Minibinder variants against dTTP/UTP pyrophosphatase

The target was dTTP/UTP pyrophosphatase: MIILASASPRREELLKLITQNFKVVPSNADEQTDLKDARELVRFLACKKARDVAAAFPGDTVIGADTVVEAGGRVLGKPEDKADARRMITMLAGKSHTVYTGLCVIRNGAERCAVCATSVTFCAMAEKEIDAYIETEHVMDKAGAYAAQGGAAKFITGIEGDFFTVMGLPVHTLYELLKEDW

The starting minibinder was: DIELIEEFRKARKKVKEPGDIQRMFRMMSAYLKGKITDEQMIEFLRLLQSDPAAAARVFDKYMQ

Modelled complex:
Amino acid sequence: MIILASASPRREELLKLITQNFKVVPSNADEQTDLKDARELVRFLACKKARDVAAAFPGDTVIGADTVVEAGGRVLGKPEDKADARRMITMLAGKSHTVYTGLCVIRNGAERCAVCATSVTFCAMAEKEIDAYIETEHVMDKAGAYAAQGGAAKFITGIEGDFFTVMGLPVHTLYELLKEDW
Amino acid sequence: DIELIEEFRKARKKVKEPGDIQRMFRMMSAYLKGKITDEQMIEFLRLLQSDPAAAARVFDKYMQ
């Protein structure tokens, strides 16, 4: 059985592009870490989440994932409140940033990991636009306070890399990891 | 499933205009919500690769 160790509805829907046969078992792993490098961070947290769930399901394939936004040399996770969400969107407006998504697949005690990165560019945004976006969108469960497939799509003027990485699950990379012999 | 993933990869390589990028995200959002069928999504992605103006018209038709 394939198990998705994520509470993200977006990752659940994206996994359906690969397989309809899976369970969702959210991880309870503590996400505290001293890691400051975005690539190392998402790799570590994806693996930690997968290991947390895999401990209870030793005969299954467990998928962990983690997503962060890196802008201005800083890692942006999920906002703590609406004021933090506004700060994040203000930092992203009119600039390019990088979305990193880490994957970890555990099967029979073996781990295979990947980190995917995609550059995203936002247009300039007036304060009123930022405020309207924060008030109308559910941003609190999203890295960098946005989802590209939601109301933020209109602000995106450029993308270099993988759309699925931005959405939170690098579908092709995951597909390749799952089909390999283990 | 694999056909859709491959068409997405192909379209991604060719899509450069901001309007087409934005349409791709909005079509994917509608698709994940069940508002767009597999066939409609594949049609859109193939048109993005060969006839972006037609892709924009298909987008307008499906996203009414």

All structures and binding outcomes here were predicted by computation, and none was checked by experiment.

Round 1 combined p.Met24Ile and p.Phe25Ala in the binder's second helix. Met24 had rested on target Phe163, and Phe25 had sat among target Ala148, Ile156, Ile159, Phe163 and Met167. The pair was expected to hurt binding greatly, so the starting design remained the current lead. The variant could not be placed reliably on the target. Removing a ring from such a hydrophobic pocket was the likelier cause, although the mutations were not separated.

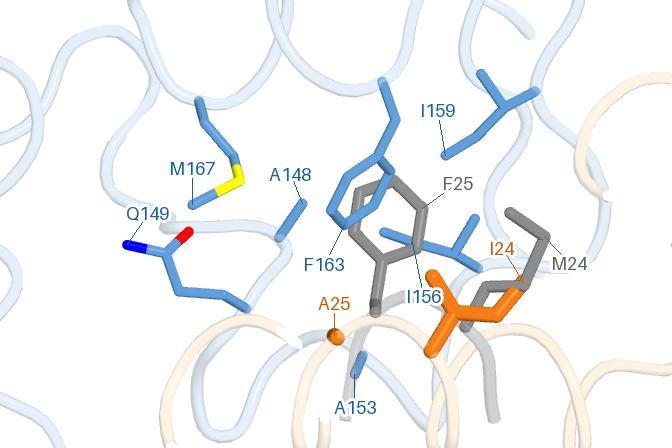
Binder p.Met24Ile and p.Phe25Ala, with old side chains in gray, new ones in orange, and target residues including Ile156, Ile159 and Phe163 in blue. Each close-up shows one of several predicted models, with close polar atoms joined by dashes; the text goes by what most predictions agree on, which may be fewer bonds.

Round 2 paired p.Ile5Leu in the first helix with p.Ser29Glu in the second. Ile5 had touched target Val171 and His172, while Ser29 had lain against target Gln149 and hydrogen-bonded to its backbone. Together they were expected to help greatly, and both entered the current lead. Leu5 met target Leu17 and made a backbone hydrogen bond to target His172, while Glu29 stayed against Gln149 without the old bond. Binder Val15 and Phe25 gained contact with target Phe163 and Gln149 respectively, and binder Ile2 left target Tyr175. The first helix may have seated better, but neither mutation could be credited alone.

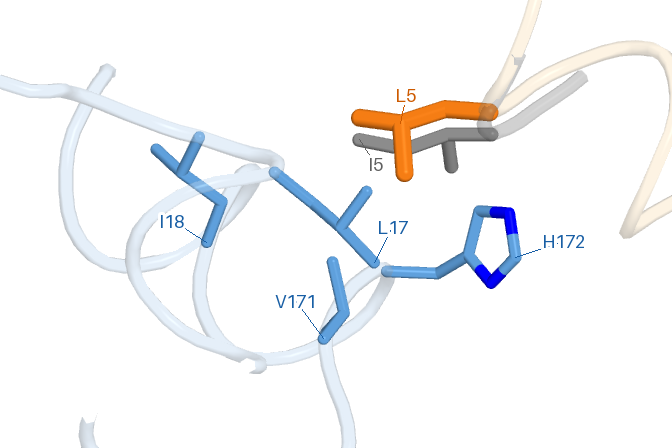
Binder p.Ile5Leu with target Leu17, Ile18, Val171 and His172.

Round 3 tried p.Arg9His in the first helix, where arginine had leaned on target His172. This was expected to hurt badly and was dropped. Histidine found no lasting contact, and the binder lost both the Leu5 hydrogen bond and the contact of Val15 with target Phe163. The shorter side chain probably could not span the gap that arginine had crossed.

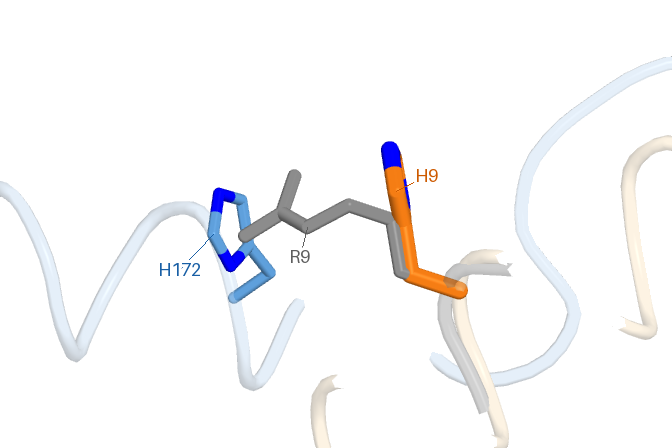
Binder p.Arg9His beside target His172.

Round 4 made p.Leu4Met at a first-helix position that only grazed target Leu17. The mutation was expected to hurt considerably and was not kept. Methionine touched Leu17 just as lightly, but binder Leu5 lost its hydrogen bond to target His172, and binder Arg9 and Val15 came away from target His172 and Phe163. This suggested an indirect effect through a shift of the helix.

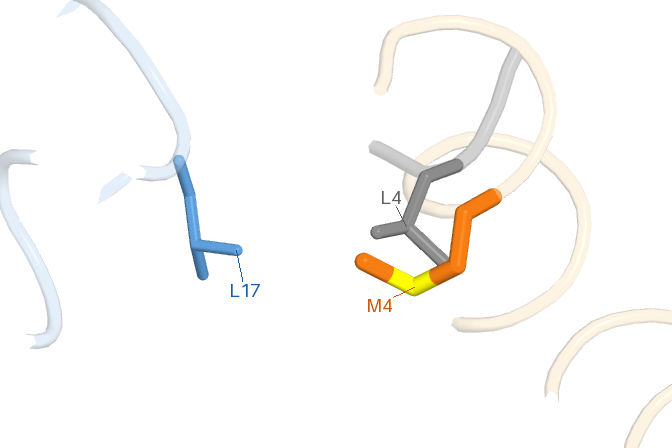
Binder p.Leu4Met beside target Leu17.

Round 5 introduced p.Gln22Tyr in the second helix. Glutamine had hydrogen-bonded to the backbone of target Lys154 and Ile156 while lying against Lys154. Tyrosine was expected to hurt a great deal, and the current lead stood. The ring lay on target Ala153 and Lys154 without those bonds, and the binder's Leu5 hydrogen bond also disappeared. Packing apparently could not replace an amide that paired with exposed backbone.

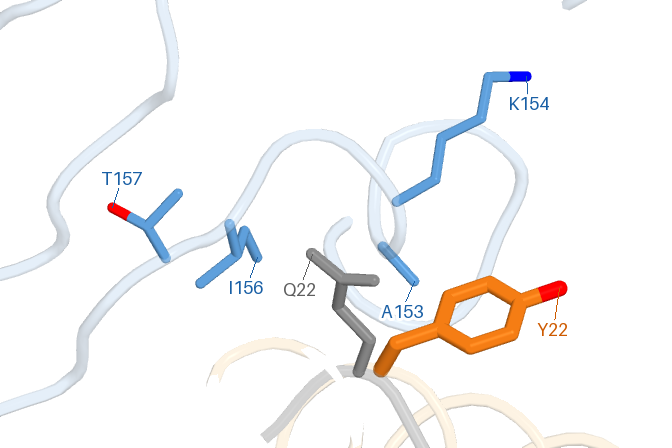
Binder p.Gln22Tyr with target Ala153, Lys154, Ile156 and Thr157.

Round 6 tested p.Phe25Tyr, adding a hydroxyl to the ring enclosed by target Ala148, Gln149, Ile156, Ile159, Phe163 and Met167. The addition was expected to hurt severely and was rejected. No dependable model of the complex emerged. The largely nonpolar pocket may have offered the hydroxyl neither room nor a hydrogen-bonding partner.

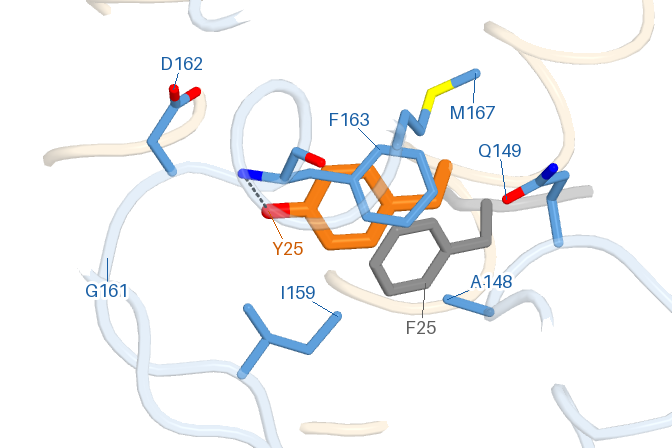
Binder p.Phe25Tyr with target Ala148, Gln149, Ile159, Phe163 and Met167.

Round 7 placed p.Pro18Leu near the beginning of the second helix, where proline had rested on target Thr157. Expected to hurt substantially, it was set aside. The binding arrangement was too uncertain to read contacts from. Proline often suits the first turn of a helix, and a larger, more flexible leucine may have disturbed that local shape.

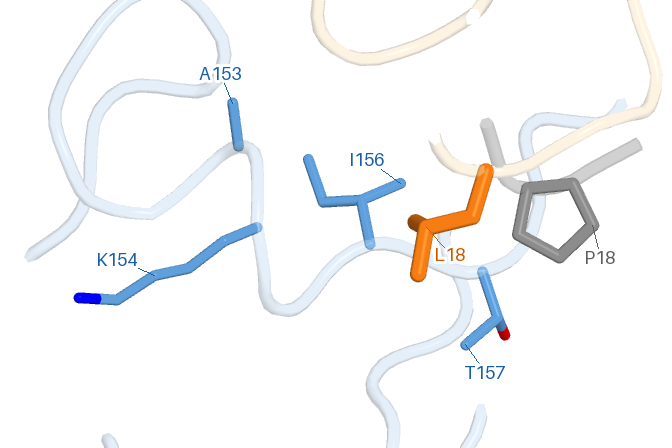
Binder p.Pro18Leu with target Ala153, Lys154, Ile156 and Thr157.

Round 8 changed the binder's N-terminal residue with p.Asp1Ser. Aspartate had only brushed target Lys16 and Leu17. This mutation was expected to help, and it joined Leu5 and Glu29 in the current lead. Serine made only faint contact with Leu17, so the contacts did not explain the gain.

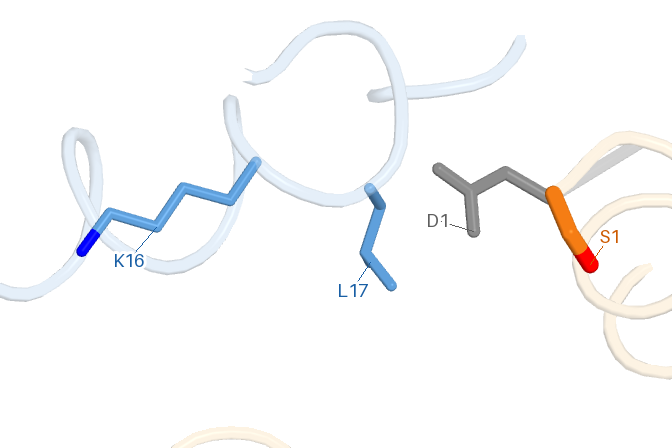
Binder p.Asp1Ser beside target Lys16 and Leu17.

Round 9 combined p.Val15Leu, in the loop after the first helix, with p.Ile21Tyr in the second. Val15 had touched target Phe163, and Ile21 had lain on the target strand at Gly158 and Ile159. The combination was expected to hurt heavily, and neither mutation was retained. Tyr21 stayed on the strand, but Leu15 had no stable partner, binder Met28 left target Phe163, and the Leu5 hydrogen bond was lost. Extra bulk at either site could have loosened the packing around Phe163.

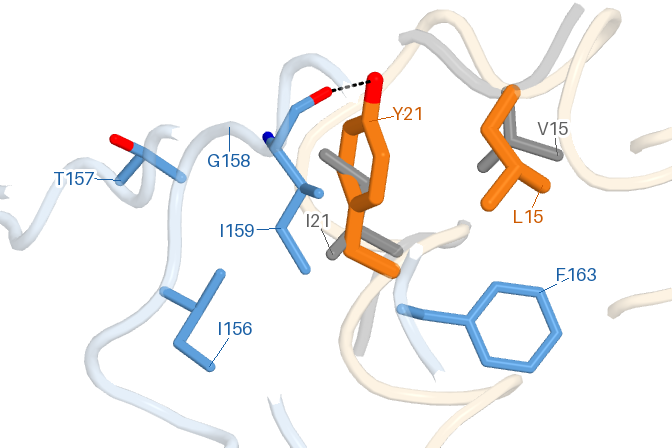
Binder p.Val15Leu and p.Ile21Tyr with target Gly158, Ile159 and Phe163.

Round 10 applied p.Glu29Met to the second-helix glutamate lying against target Gln149. Methionine was expected to hurt greatly, so glutamate stayed. The variant had no trustworthy bound position. Since designs with serine or glutamate here had docked, a polar side chain seemed better suited to this target loop.

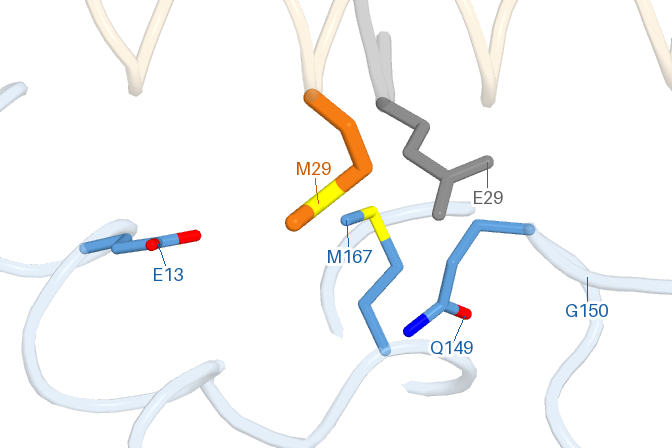
Binder p.Glu29Met with target Glu13, Gln149, Gly150 and Met167.

Round 11 joined p.Leu5His with p.Gln22Ile. Leu5 had made its backbone hydrogen bond to target His172, and Gln22 had bonded to the backbone of target Lys154 and Ile156. The two were expected to hurt severely and were discarded. The complex could not be modelled with confidence. Isoleucine had no amide to offer, and histidine brought polarity near hydrophobic target residues, so either could have been responsible.

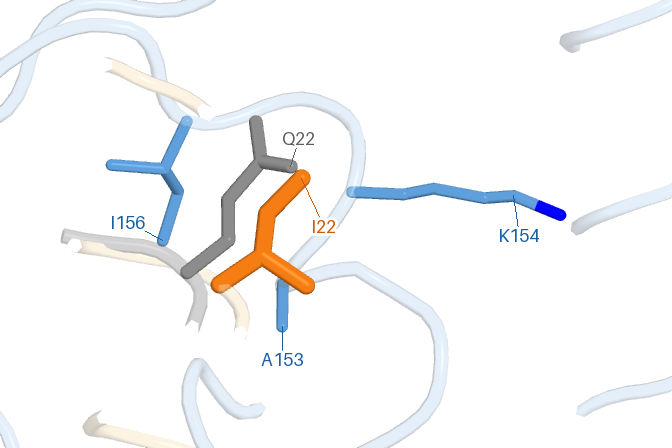
Binder p.Gln22Ile with target Ala153, Lys154 and Ile156.

Round 12 made p.Gln22Val alone, replacing the same glutamine beside target Lys154 and Ile156. Valine was expected to hurt badly, leaving the current lead unchanged. No reliable placement was found. Tyrosine, isoleucine and valine all lacked glutamine's amide, which pointed to its hydrogen bonds as the feature that mattered.

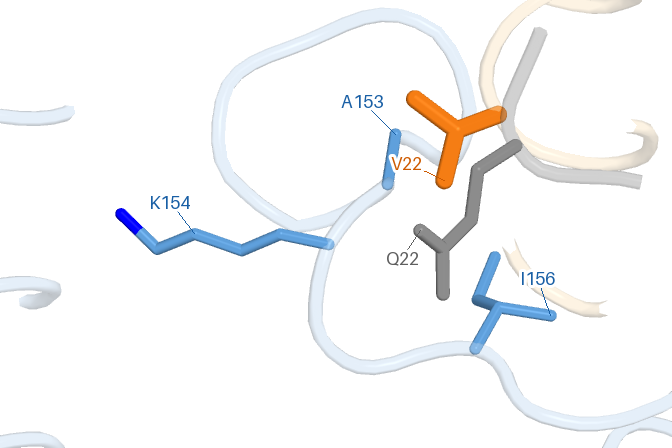
Binder p.Gln22Val with target Ala153, Lys154 and Ile156.

Round 13 tried p.Leu4Phe, where leucine had scarcely reached target Leu17. It was expected to hurt considerably and was dropped. The ring did settle against target Leu17 and Phe164, but binder Val15 and Met28 lost target Phe163, and the Leu5 hydrogen bond went too. As with methionine here, a change at the rim seemed to unsettle contacts elsewhere, outweighing any local gain.

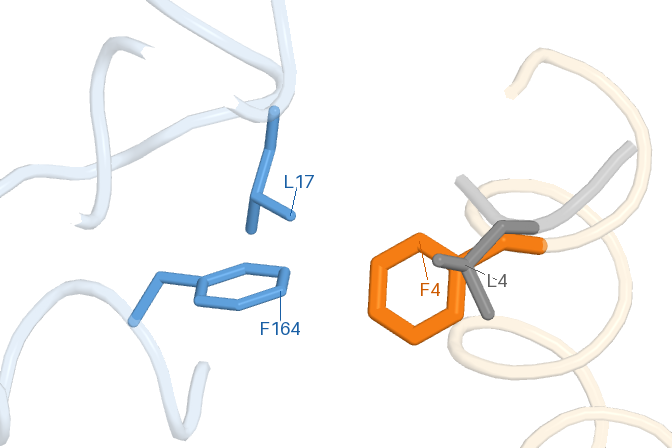
Binder p.Leu4Phe beside target Leu17 and Phe164.

Round 14 returned to p.Phe25Tyr, now in the design carrying Ser1. Phenylalanine had still occupied the pocket lined by target Ile156, Ile159, Phe163 and their neighbours. Once more tyrosine was expected to hurt greatly, and it was not adopted. The bound arrangement was again uncertain, consistent with a pocket that tolerated a buried hydroxyl poorly.

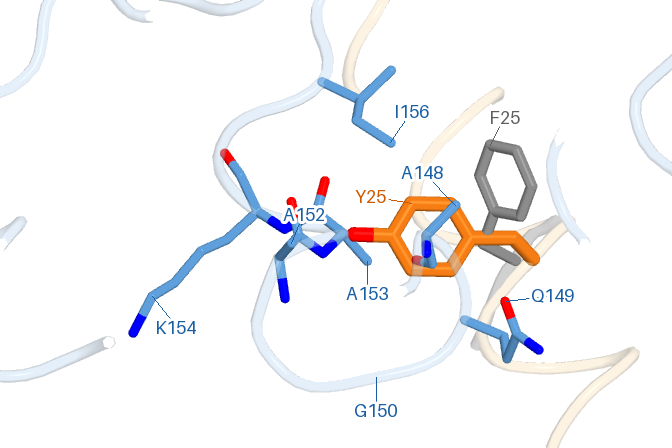
Binder p.Phe25Tyr laid onto the earlier design's pose, with target Ala148, Gln149, Ala153 and Ile156.

Round 15 tested p.Ile21Met at the second-helix position facing target Gly158 and Ile159. The swap was expected to hurt a great deal, and isoleucine was kept. No convincing complex was obtained. Taken with the paired tyrosine mutation, this suggested that a compact, branched side chain fitted the strand better than a longer one.

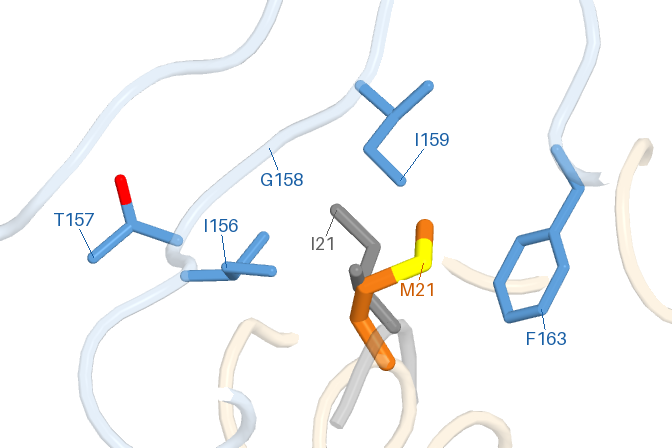
Binder p.Ile21Met with target Thr157, Gly158, Ile159 and Phe163.

Round 16 introduced p.Arg12Gln in the first helix. Arginine had formed a salt bridge with target Asp162 and leaned on target Phe163. Glutamine was expected to help greatly and became part of the current lead. It hydrogen-bonded to Asp162 and to the backbone of Phe163 while still lying against that residue. Binder Leu5 gained packing with target Leu17 and Phe164, and binder Phe8 with Phe163, although binder Phe25 left target Gln149 and Met28 left Phe163. The shorter amide probably matched this target loop more closely and let the first helix draw in.

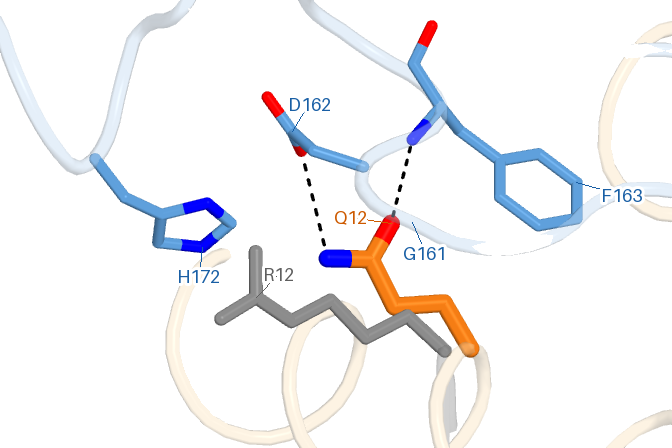
Binder p.Arg12Gln with target Gly161, Asp162, Phe163 and His172.

The best design overall carried p.Asp1Ser, p.Ile5Leu, p.Arg12Gln and p.Ser29Glu. Its interface was modelled with confidence and was predicted to be far better than the starting one.

Its sequence was: SIELLEEFRKAQKKVKEPGDIQRMFRMMEAYLKGKITDEQMIEFLRLLQSDPAAAARVFDKYMQ

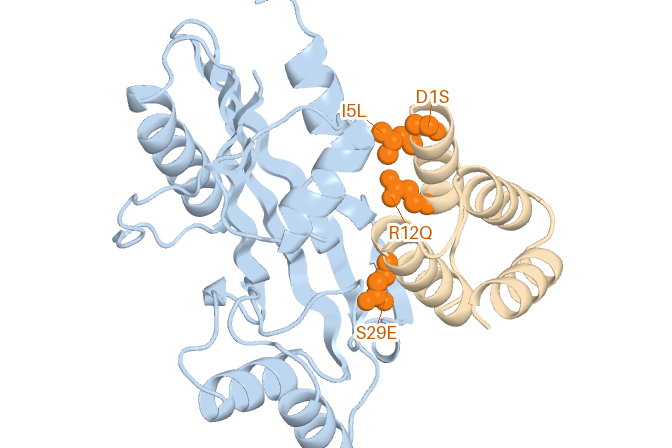
The whole final complex, with the target in pale blue, the binder in pale orange, and side chains that differ from the start as orange spheres.

The predictions favored a binder that covered the target's hydrophobic surface around Ile159, Phe163, Phe164 and Met167 with closely fitted nonpolar side chains. Binder Phe25 filled the pocket, supported by Phe8, Val15, Met24 and Met28. Along the target strand, the preferred binder residues were proline at 18 and isoleucine at 21. Toward target Leu17 and His172, they were leucine at 4 and 5 and a long arginine at 9, with the evidence for position 5 coming only from paired mutations.

Around that core, the predictions favored glutamine at binder positions 12 and 22, where an amide could hydrogen-bond to target backbone, even at the price of a salt bridge at 12. They also favored a polar residue at 29 beside target Gln149 and, for unclear reasons, serine over aspartate at 1. They disfavored a hydroxyl on the ring at 25, loss of the amide at 22, histidine at 9, leucine at 18, methionine at 29, and longer or bulkier side chains at 4 and 21, even where the extra bulk added local contact.